User: My target is Prp, a ribosomal processing cysteine protease from Bacillota. Where does this antibody Fv sit on it?

Target: MIKITIFKDRNGYIERYKVSGHAGYGIKGKDIVCAAVSALAQTTLISLVEVCDLPENKIDYVLDEEKGVLDVTLSKTIDISIRTKTEIVLKTLEVGIKSILEGYPEYITLKYREV

Starting Fv: VH: QITLKESGPTLVKPTQTLTLTCTVSGFSVKNKLINWIRQPPGKALEWLGVILFRDRKRYNAAFMSRLTITKDNSKNQVVLTMNNMDPVDTATYYCARGGDFEDVDGFAYWGQGTLVTVSS VL: DIQMTQSPSSLSASVGDRVTITCKASQDISNYLAWYQQKPGKAPKLLIYDASNRATGVPDRFSGSGYGTDFTFTISSLQPEDIATYFCQQYRYKQQTFGQGTKLEIK

Structure prediction before any mutation:
């Protein structure tokens, strides 16, 4: 089961996303879902830095390939012009995860938390 | 305690390739971005580049044709390679890291620097 | 590229004096600006980040202000150990750039 958690603040801005779980690699359908989620989650992280011009000190991430974890957190002190861009990228990730969830509900979970 | 230390040759001949290693302790290069910055004697600091997660690199446009930055997570090291060295590339070379998340911004941690002289 | 222009390039002041150094960005960098102190033969030391915040352990006599393109660094009462070169750095954009530095001497 691949677990995605999206963390939103009181205004609905996405401040963190966490992807975990990779047990059962080699099961048909799960390999495809793992690859899709991995591509979305990593492309989102790259885009936050390279496309949104997010300063490197305003983003923190933990990547643990052995445990299948990617955990990405944005600073609360990001300039509003940058926050506008990062929200587009983060909401795109959310849309992508929801689309995968609709097609493969037995392999992926999506949870929301308020921070 | 967070530390960074540059090591490598201090003298390089023109046209040769420079290789410098930044060895860090107190944190992992897996989760932190290591920048390379140089300072020619008596001149301003010049940002050279940074290595990101998944071996993605960002280089100063003025140097990108000659630069390669790589990392070795198992050794906790980041390596700068600069081709076709010229006497104008004589400088003190630093590796540097930003502050901890939600704490300080800017380059909070620097290595001691290593002077590289390029001459015949 | 964002150019960072410091003024003055050098200055001389007496112990106890108020010292002011300015840094001008060629484009709006919001408050993503740091100030560093560098003594001869040493690595730079971060003093101020986000234009106005003192880094941990930095004495109260050091301060910064500004937003957008015009930034000021101040030493409220110059001490003998403050002899150094001071420079600004922008980190709003990916290609980070530094000011040319201000050499501070004591009379």
């Amino acid at each position: 089961m691949i677990k995605i958690t999206i963390f939103k603040d009181r205004n609905g801005y996405i401040e963190r996303y966490k992807v975990s779980g990779h047990a059962g690699y080699g099961i048909k359908g799960k390999d495809i879902v793992c690859a899709a989620v991995s591509a979305l989650a990593q492309t989102t992280l790259i885009s936050l830095v390279e496309v949104c011009d997010l300063p490197e000190n305003k983003i923190d991430y933990v990547l643990d390939e052995e445990k299948g974890v990617l955990d990405v957190t944005l600073s609360k002190t990001i300039d509003i012009s940058i926050r506008t861009k990062t929200e587009i990228v983060l909401k795109t990730l959310e849309v992508g995860i929801k689309s995968i969830l609709e097609g493969y509900p037995e392999y992926i979970t999506l949870k929301y938390r308020e921070v | 305690q967070i530390t960074l230390k540059e090591s490598g040759p201090t003298l390089v001949k023109p046209t040769q390739t420079l290789t410098l290693t930044c060895t860090v302790s107190g944190f992992s290069v897996k989760n932190k971005l290591i920048n390379w910055i140089r300072q020619p004697p008596g001149k301003a600091l010049e940002w050279l580049g940074v290595i990101l997660f998944r071996d993605r690199k960002r280089y100063n446009a003025a140097f990108m044709s000659r630069l390669t930055i790589t990392k070795d997570n198992s050794k906790n090291q980041v390596v700068l390679t600069m081709n076709n060295m010229d006497p104008v590339d004589t400088a003190t070379y630093y590796c540097a890291r930003g502050g901890d998340f939600e704490d300080v911004d800017g380059f909070a941690y620097w290595g001691q620097g290593t002077l590289v002289t390029v001459s015949s | 590229d964002i150019q960072m222009t410091q003024s003055p390039s050098s200055l001389s002041a007496s112990v106890g004096d108020r010292v002011t150094i300015t840094c001008k960005a060629s484009q709006d960098i919001s408050n993503y600006l740091a100030w560093y102190q560098q003594k001869p033969g040493k690595a730079p030391k971060l003093l101020i980040y986000d234009a106005s915040n003192r880094a941990t352990g930095v004495p109260d006599r050091f301060s910064g202000s500004g937003y957008g393109t015009d930034f000021t660094f101040t030493i409220s009462s110059l001490q003998p150990e403050d002899i150094a070169t001071y420079f600004c750095q922008q980190y709003r954009y990916k290609q980070q750039t530094f000011g040319q530095g201000t050499k501070l001497e004591i009379k």

Reply: It is modelled against helices, strands and loops that mix hydrophobic side chains with charged, mostly acidic ones. However plausible, all structures and binding effects here are predictions, not measurements. H: and L: mark the binder's heavy and light chains, target residues have no prefix, and numbering is sequential along each chain. The incumbent is the best design so far.

User: Should I prioritize H:L33V when choosing which binders to make?

Reply: No, predicted binding falls. In CDR-H1, H:Leu33 rests against Glu56 and Tyr61. The mutant has no reliable pose, but valine may be too short to reach them.

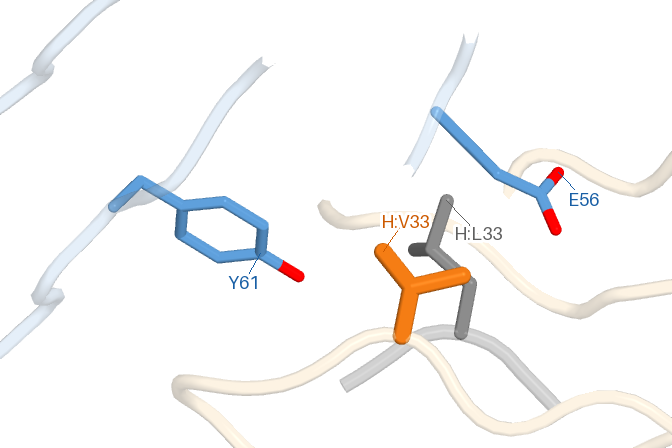
H:L33V near Glu56 and Tyr61, with the old side chain gray, the new orange and target residues blue. Dashes in these pictures mark polar contacts in a single prediction; a bond that most other predictions lack is treated as absent in the text.

User: How does L:R92I with L:K94M stack up against the incumbent?

Reply: Far behind in predicted binding. In CDR-L3, L:Arg92 hydrogen-bonds to Ser81, and L:Lys94 to the Glu50 backbone. Neither new side chain can do that, though the mutant's placement is uncertain and the blame cannot be divided.

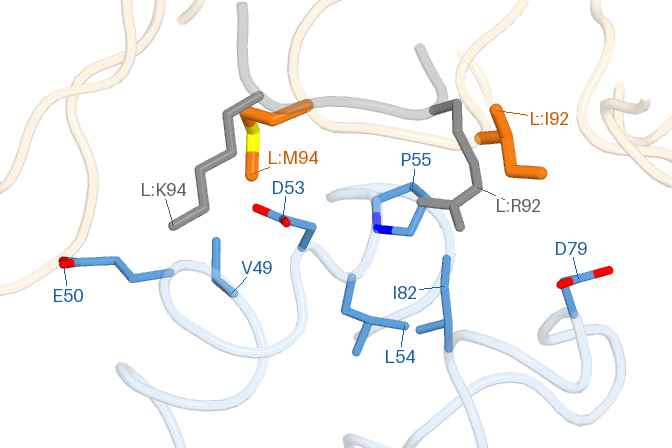
L:R92I and L:K94M near Glu50, Asp53 and Ile82.

User: If H:G106V were the only difference, would binding remain the same?

Reply: No, it is predicted to drop sharply. H:Gly106 in CDR-H3 only grazes Asn57, and the mutant cannot be placed confidently, so contacts explain little. The loop may need glycine's small size or backbone freedom.

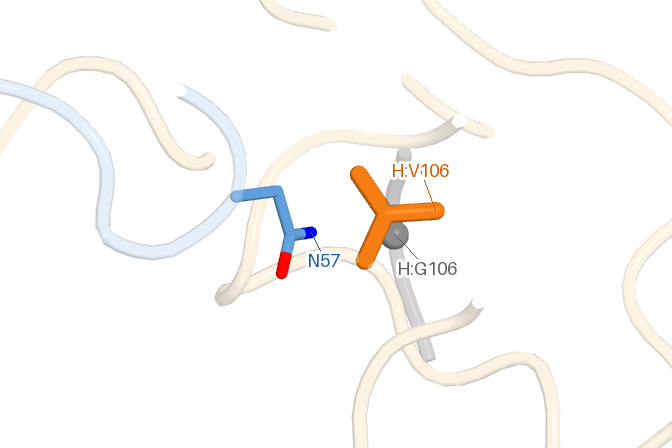
H:G106V laid onto the earlier pose, beside Asn57.

User: Should H:E102N be considered a gain-of-binding mutant?

Reply: No, it loses predicted binding. H:Glu102 in CDR-H3 hydrogen-bonds to Ser75. The shorter asparagine might lose that bond and offer nothing in return, but its position is unresolved.

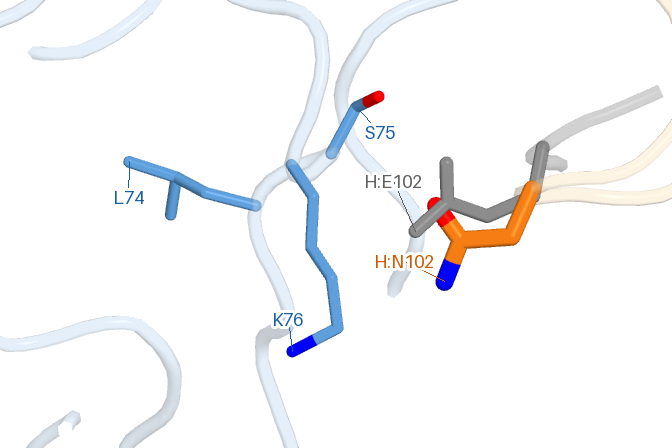
H:E102N near Leu74, Ser75 and Lys76.

User: Should I prioritize H:F101Y?

Reply: No, expected binding falls. H:Phe101 in CDR-H3 lies across Lys58 to Asp60 and Thr73 to Ser75. No dependable pose emerges for tyrosine, whose hydroxyl may be hard to accommodate there.

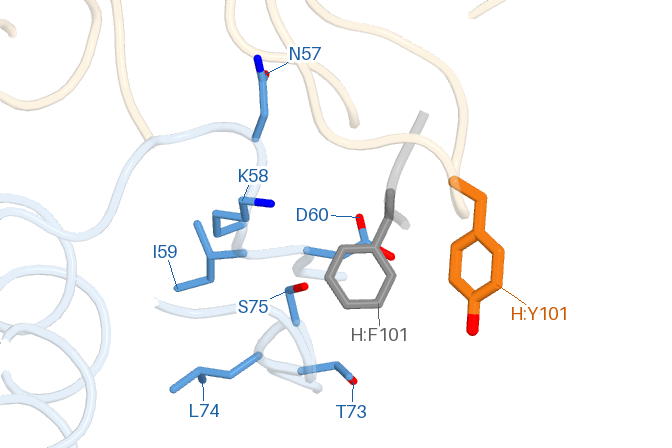
H:F101Y laid onto the earlier pose, near Ile59 and Thr73.

User: How does H:N31I compare?

Reply: It trails in modelled binding. H:Asn31 in CDR-H1 hydrogen-bonds to the Leu63 backbone. Isoleucine's side chain cannot, a plausible cause although the mutant's contacts are uncertain.

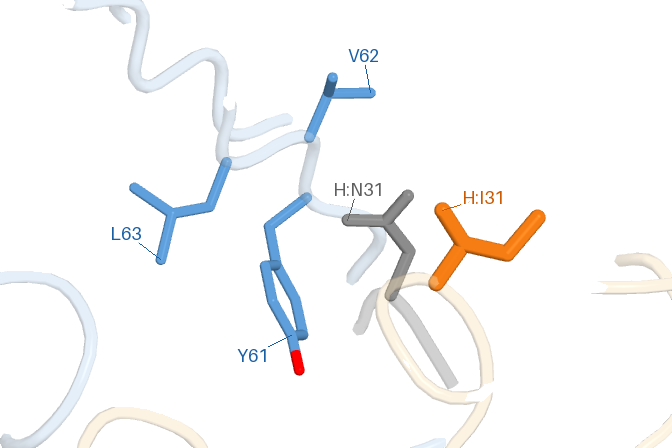
H:N31I laid onto the earlier pose, near Tyr61, Val62 and Leu63.

User: With only H:E102P, would binding stay the same?

Reply: No, it is predicted to increase, making this the new incumbent. Glutamate's bond to Ser75 goes and proline makes no lasting contact, so contacts do not explain the gain. Proline may stiffen the loop in a useful shape, as asparagine would not.

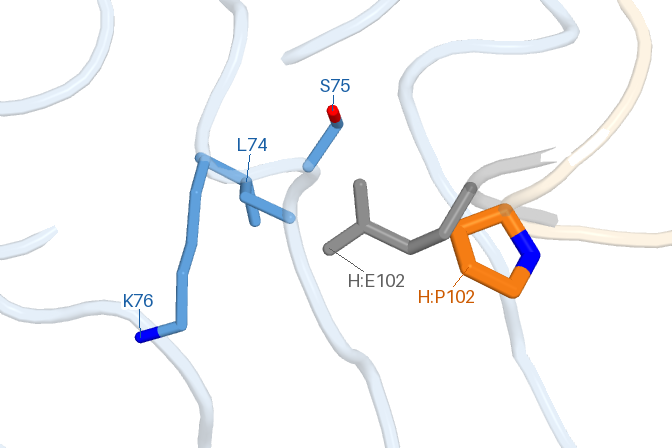
H:E102P near Leu74, Ser75 and Lys76.

User: Is L:Y32R a gain-of-binding mutant?

Reply: No, computed binding weakens. L:Tyr32 in CDR-L1 touches Pro55, Lys58 and Ile82 and hydrogen-bonds to the Asp79 backbone. Arginine keeps the Pro55 contact but brings positive charge near Lys58, which probably repels it.

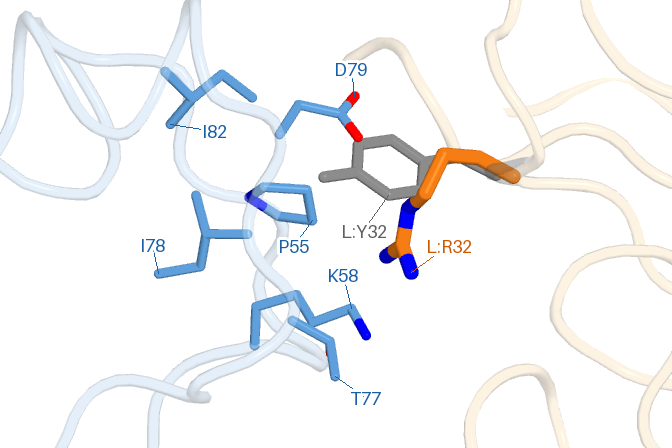
L:Y32R near Pro55, Lys58, Asp79 and Ile82.

User: Should I prioritize H:N31V with L:R92I?

Reply: No, predicted binding falls steeply. Valine cannot reproduce the bond from H:Asn31 to Leu63, and isoleucine may not replace L:Arg92 against Ile82. The pose is unreliable, and this pair alone cannot separate the effects.

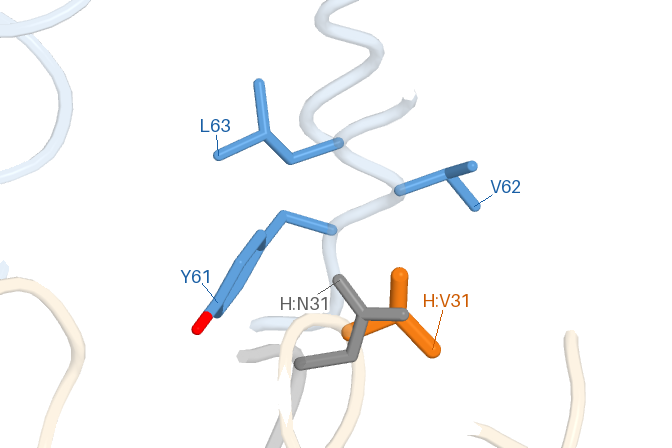
H:N31V near Tyr61, Val62 and Leu63.

User: How does H:N31V alone stack up?

Reply: Behind the incumbent in predicted binding. Valine trades the Leu63 hydrogen bond for packing against Val62, while H:Lys30 loses its bonds to Tyr61 and Glu65. The pair fares worse still, suggesting that L:R92I has its own cost.

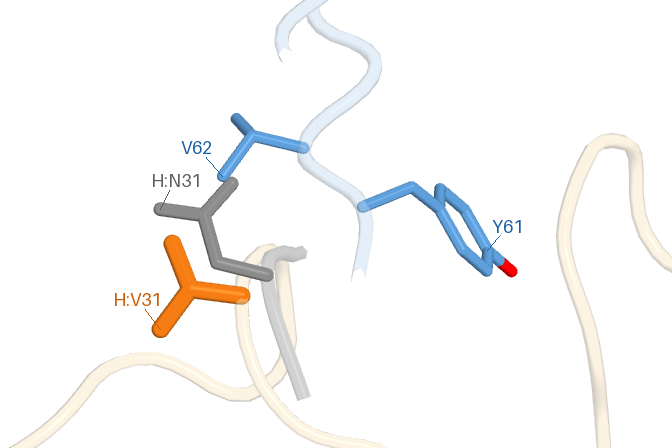
H:N31V near Tyr61 and Val62, with the old binder laid onto the new pose.

User: If H:D105N and L:Y32V were the only differences, would binding hold steady?

Reply: No, it is expected to decrease. In CDR-H3, the salt bridge from H:Asp105 to Lys58 becomes a hydrogen bond, and a backbone bond to Asn57 appears. L:Val32 merely brushes Lys58, giving up tyrosine's other contacts. Either edit could be responsible.

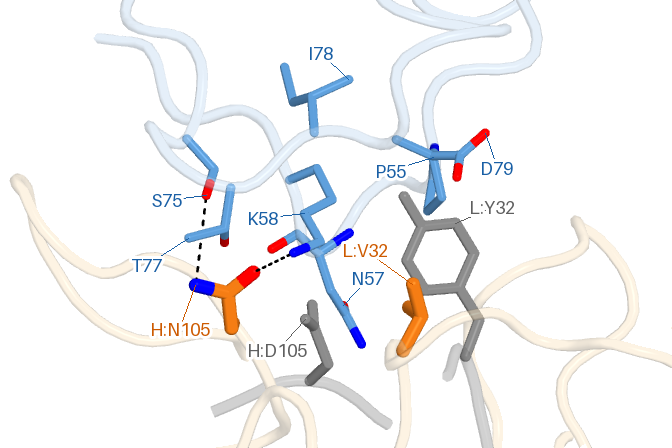
H:D105N and L:Y32V near Pro55, Asn57, Lys58 and Asp79.

User: Does H:L52W with H:F101S count as a gain of binding?

Reply: Yes, a large predicted gain, and both edits join H:E102P in the incumbent. In CDR-H2, H:Leu52 hardly reaches the target, whereas tryptophan settles against Leu45, Val49 and Tyr61. H:Ser101 gives up phenylalanine's contacts, but H:Pro102 now meets Lys58 and Ile59. Covering the hydrophobic patch plausibly helps, though neither edit is tested alone.

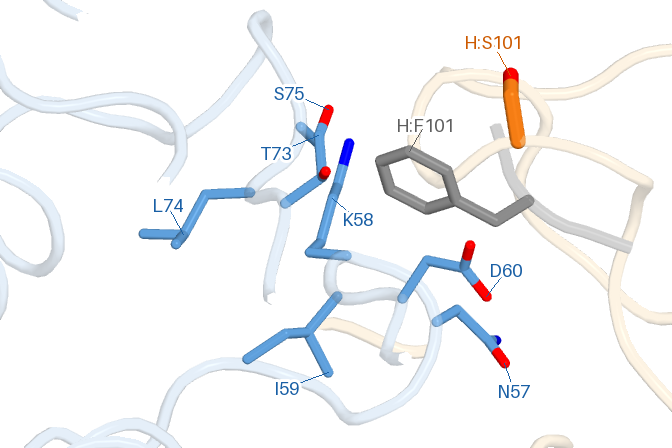
H:F101S near Lys58, Ile59, Asp60 and Thr73.

User: Should I prioritize L:R92Y?

Reply: There is no particular reason to, as predicted binding is about unchanged. Tyrosine keeps the Ser81 hydrogen bond and Ile82 contact, and leans on Asp79 where arginine forms a salt bridge. The charge seems dispensable, but the incumbent retains arginine.

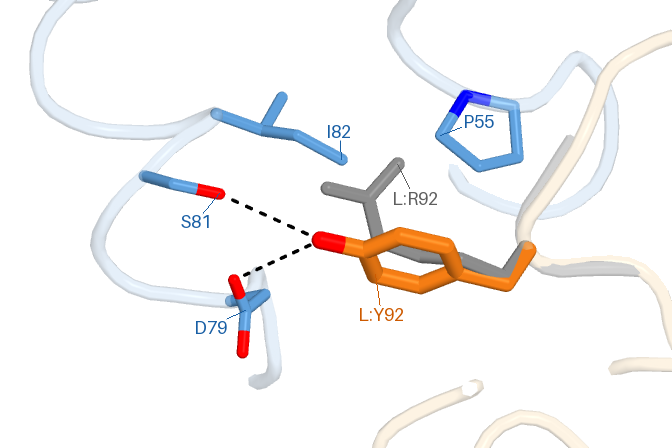
L:R92Y near Asp79, Ser81 and Ile82.

User: How does H:L33F stack up?

Reply: Ahead in predicted binding, so it is carried forward. Phenylalanine keeps leucine's contacts with Glu56 and Tyr61 and adds Val49 and Ile59. Nearby, H:Asn35 gains a hydrogen bond to Glu56 and H:Trp52 reaches Ile46. Together with valine's loss, this suggests a space that rewards bulk.

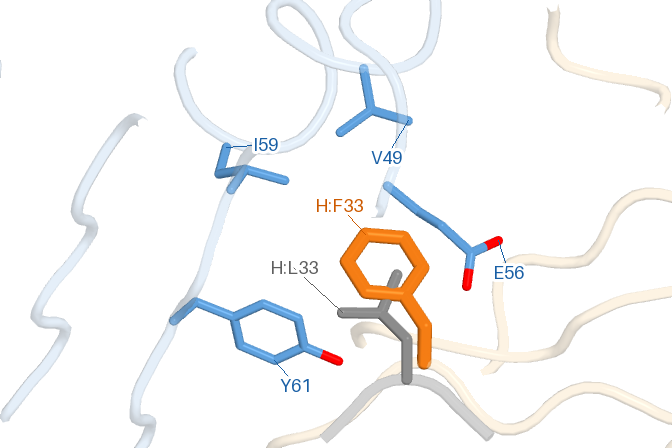
H:L33F near Val49, Glu56, Ile59 and Tyr61.

User: Would binding remain the same with just H:D103N?

Reply: Yes, roughly, by prediction, and the incumbent stands. This CDR-H3 residue loses its salt bridge to Lys76 but keeps hydrogen bonds to Ser75 and the Lys76 backbone, which may matter more than charge.

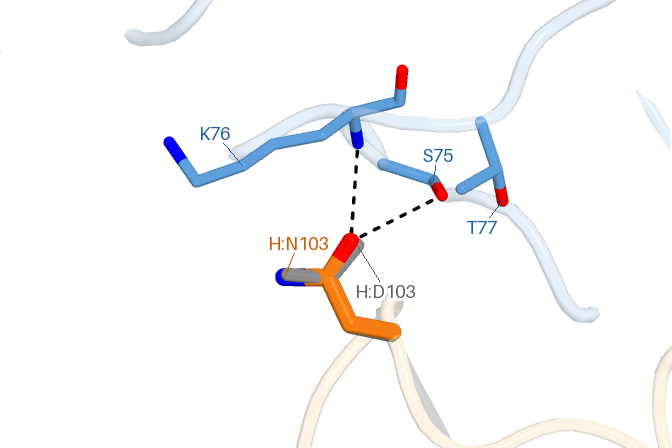
H:D103N near Ser75, Lys76 and Thr77.

User: Should L:Y32M be considered a gain-of-binding mutant?

Reply: No, it is predicted to be about neutral and is not kept. Methionine stays against Lys58 but loses Pro55 and the hydrogen bonds to the Thr77 and Asp79 backbones. Uncharged packing against Lys58 may suffice, something neither arginine nor valine supplies.

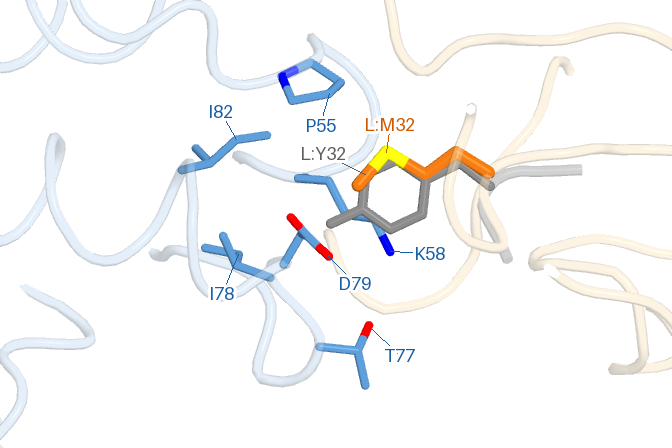
L:Y32M near Pro55, Lys58, Thr77 and Asp79.

User: Should I prioritize L:K94M?

Reply: Not particularly, since computed binding hardly moves, and lysine stays. Methionine loses the Glu50 backbone bond and Asp53 salt bridge and only skims Val49. New contacts, from L:Tyr32 to Ile82 and L:Arg92 to the Asp53 backbone, may compensate.

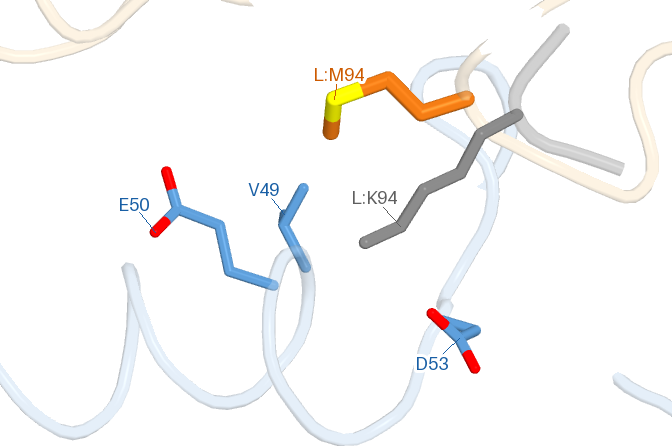
L:K94M near Val49, Glu50 and Asp53.

User: Which design ranks best overall?

Reply: The one carrying H:L33F, H:L52W, H:F101S and H:E102P. Its predicted binding is far better than the starting Fv's, and its interface is confidently modelled.

Sequence: VH: QITLKESGPTLVKPTQTLTLTCTVSGFSVKNKFINWIRQPPGKALEWLGVIWFRDRKRYNAAFMSRLTITKDNSKNQVVLTMNNMDPVDTATYYCARGGDSPDVDGFAYWGQGTLVTVSS VL: DIQMTQSPSSLSASVGDRVTITCKASQDISNYLAWYQQKPGKAPKLLIYDASNRATGVPDRFSGSGYGTDFTFTISSLQPEDIATYFCQQYRYKQQTFGQGTKLEIK

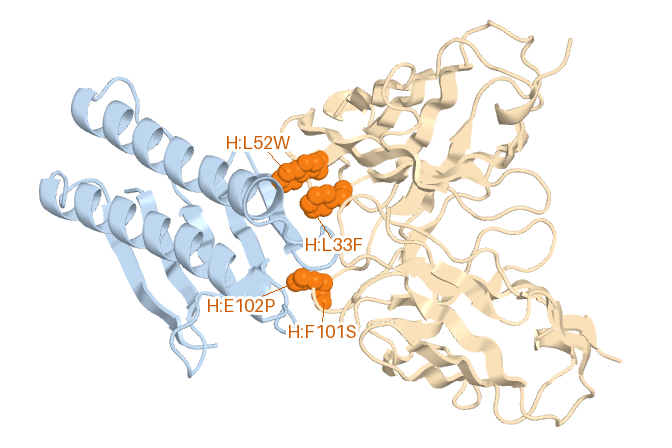
The final complex, with the target pale blue, the binder pale orange and side chains that differ from the start as orange spheres.

User: What does this target want from a binder?

Reply: The predictions favor an aromatic core of H:Phe33, H:Trp52 and H:Phe53 over the patch formed by Leu45, Ile46, Val49 and Tyr61. In CDR-H3 they favor H:Pro102, which, beside a small H:Ser101, covers Lys58 to Asp60 and Thr73 to Ser75.

Around that core, they favor hydrogen bonding from H:Asn31 to the Leu63 backbone, and a sizeable uncharged side chain at L:32 against Lys58. That lysine also pairs with H:Asp105 and L:Asp50, while H:Arg54 and H:Arg56 meet Glu65 and Glu50, though none of these salt bridges is tested alone. Charge looks optional at H:103, L:92 and L:94, taken one at a time.

The predictions argue against shrinking H:33, placing branched hydrophobic residues at H:31 or probably L:92, replacing H:Gly106 with valine, and bringing positive charge close to Lys58.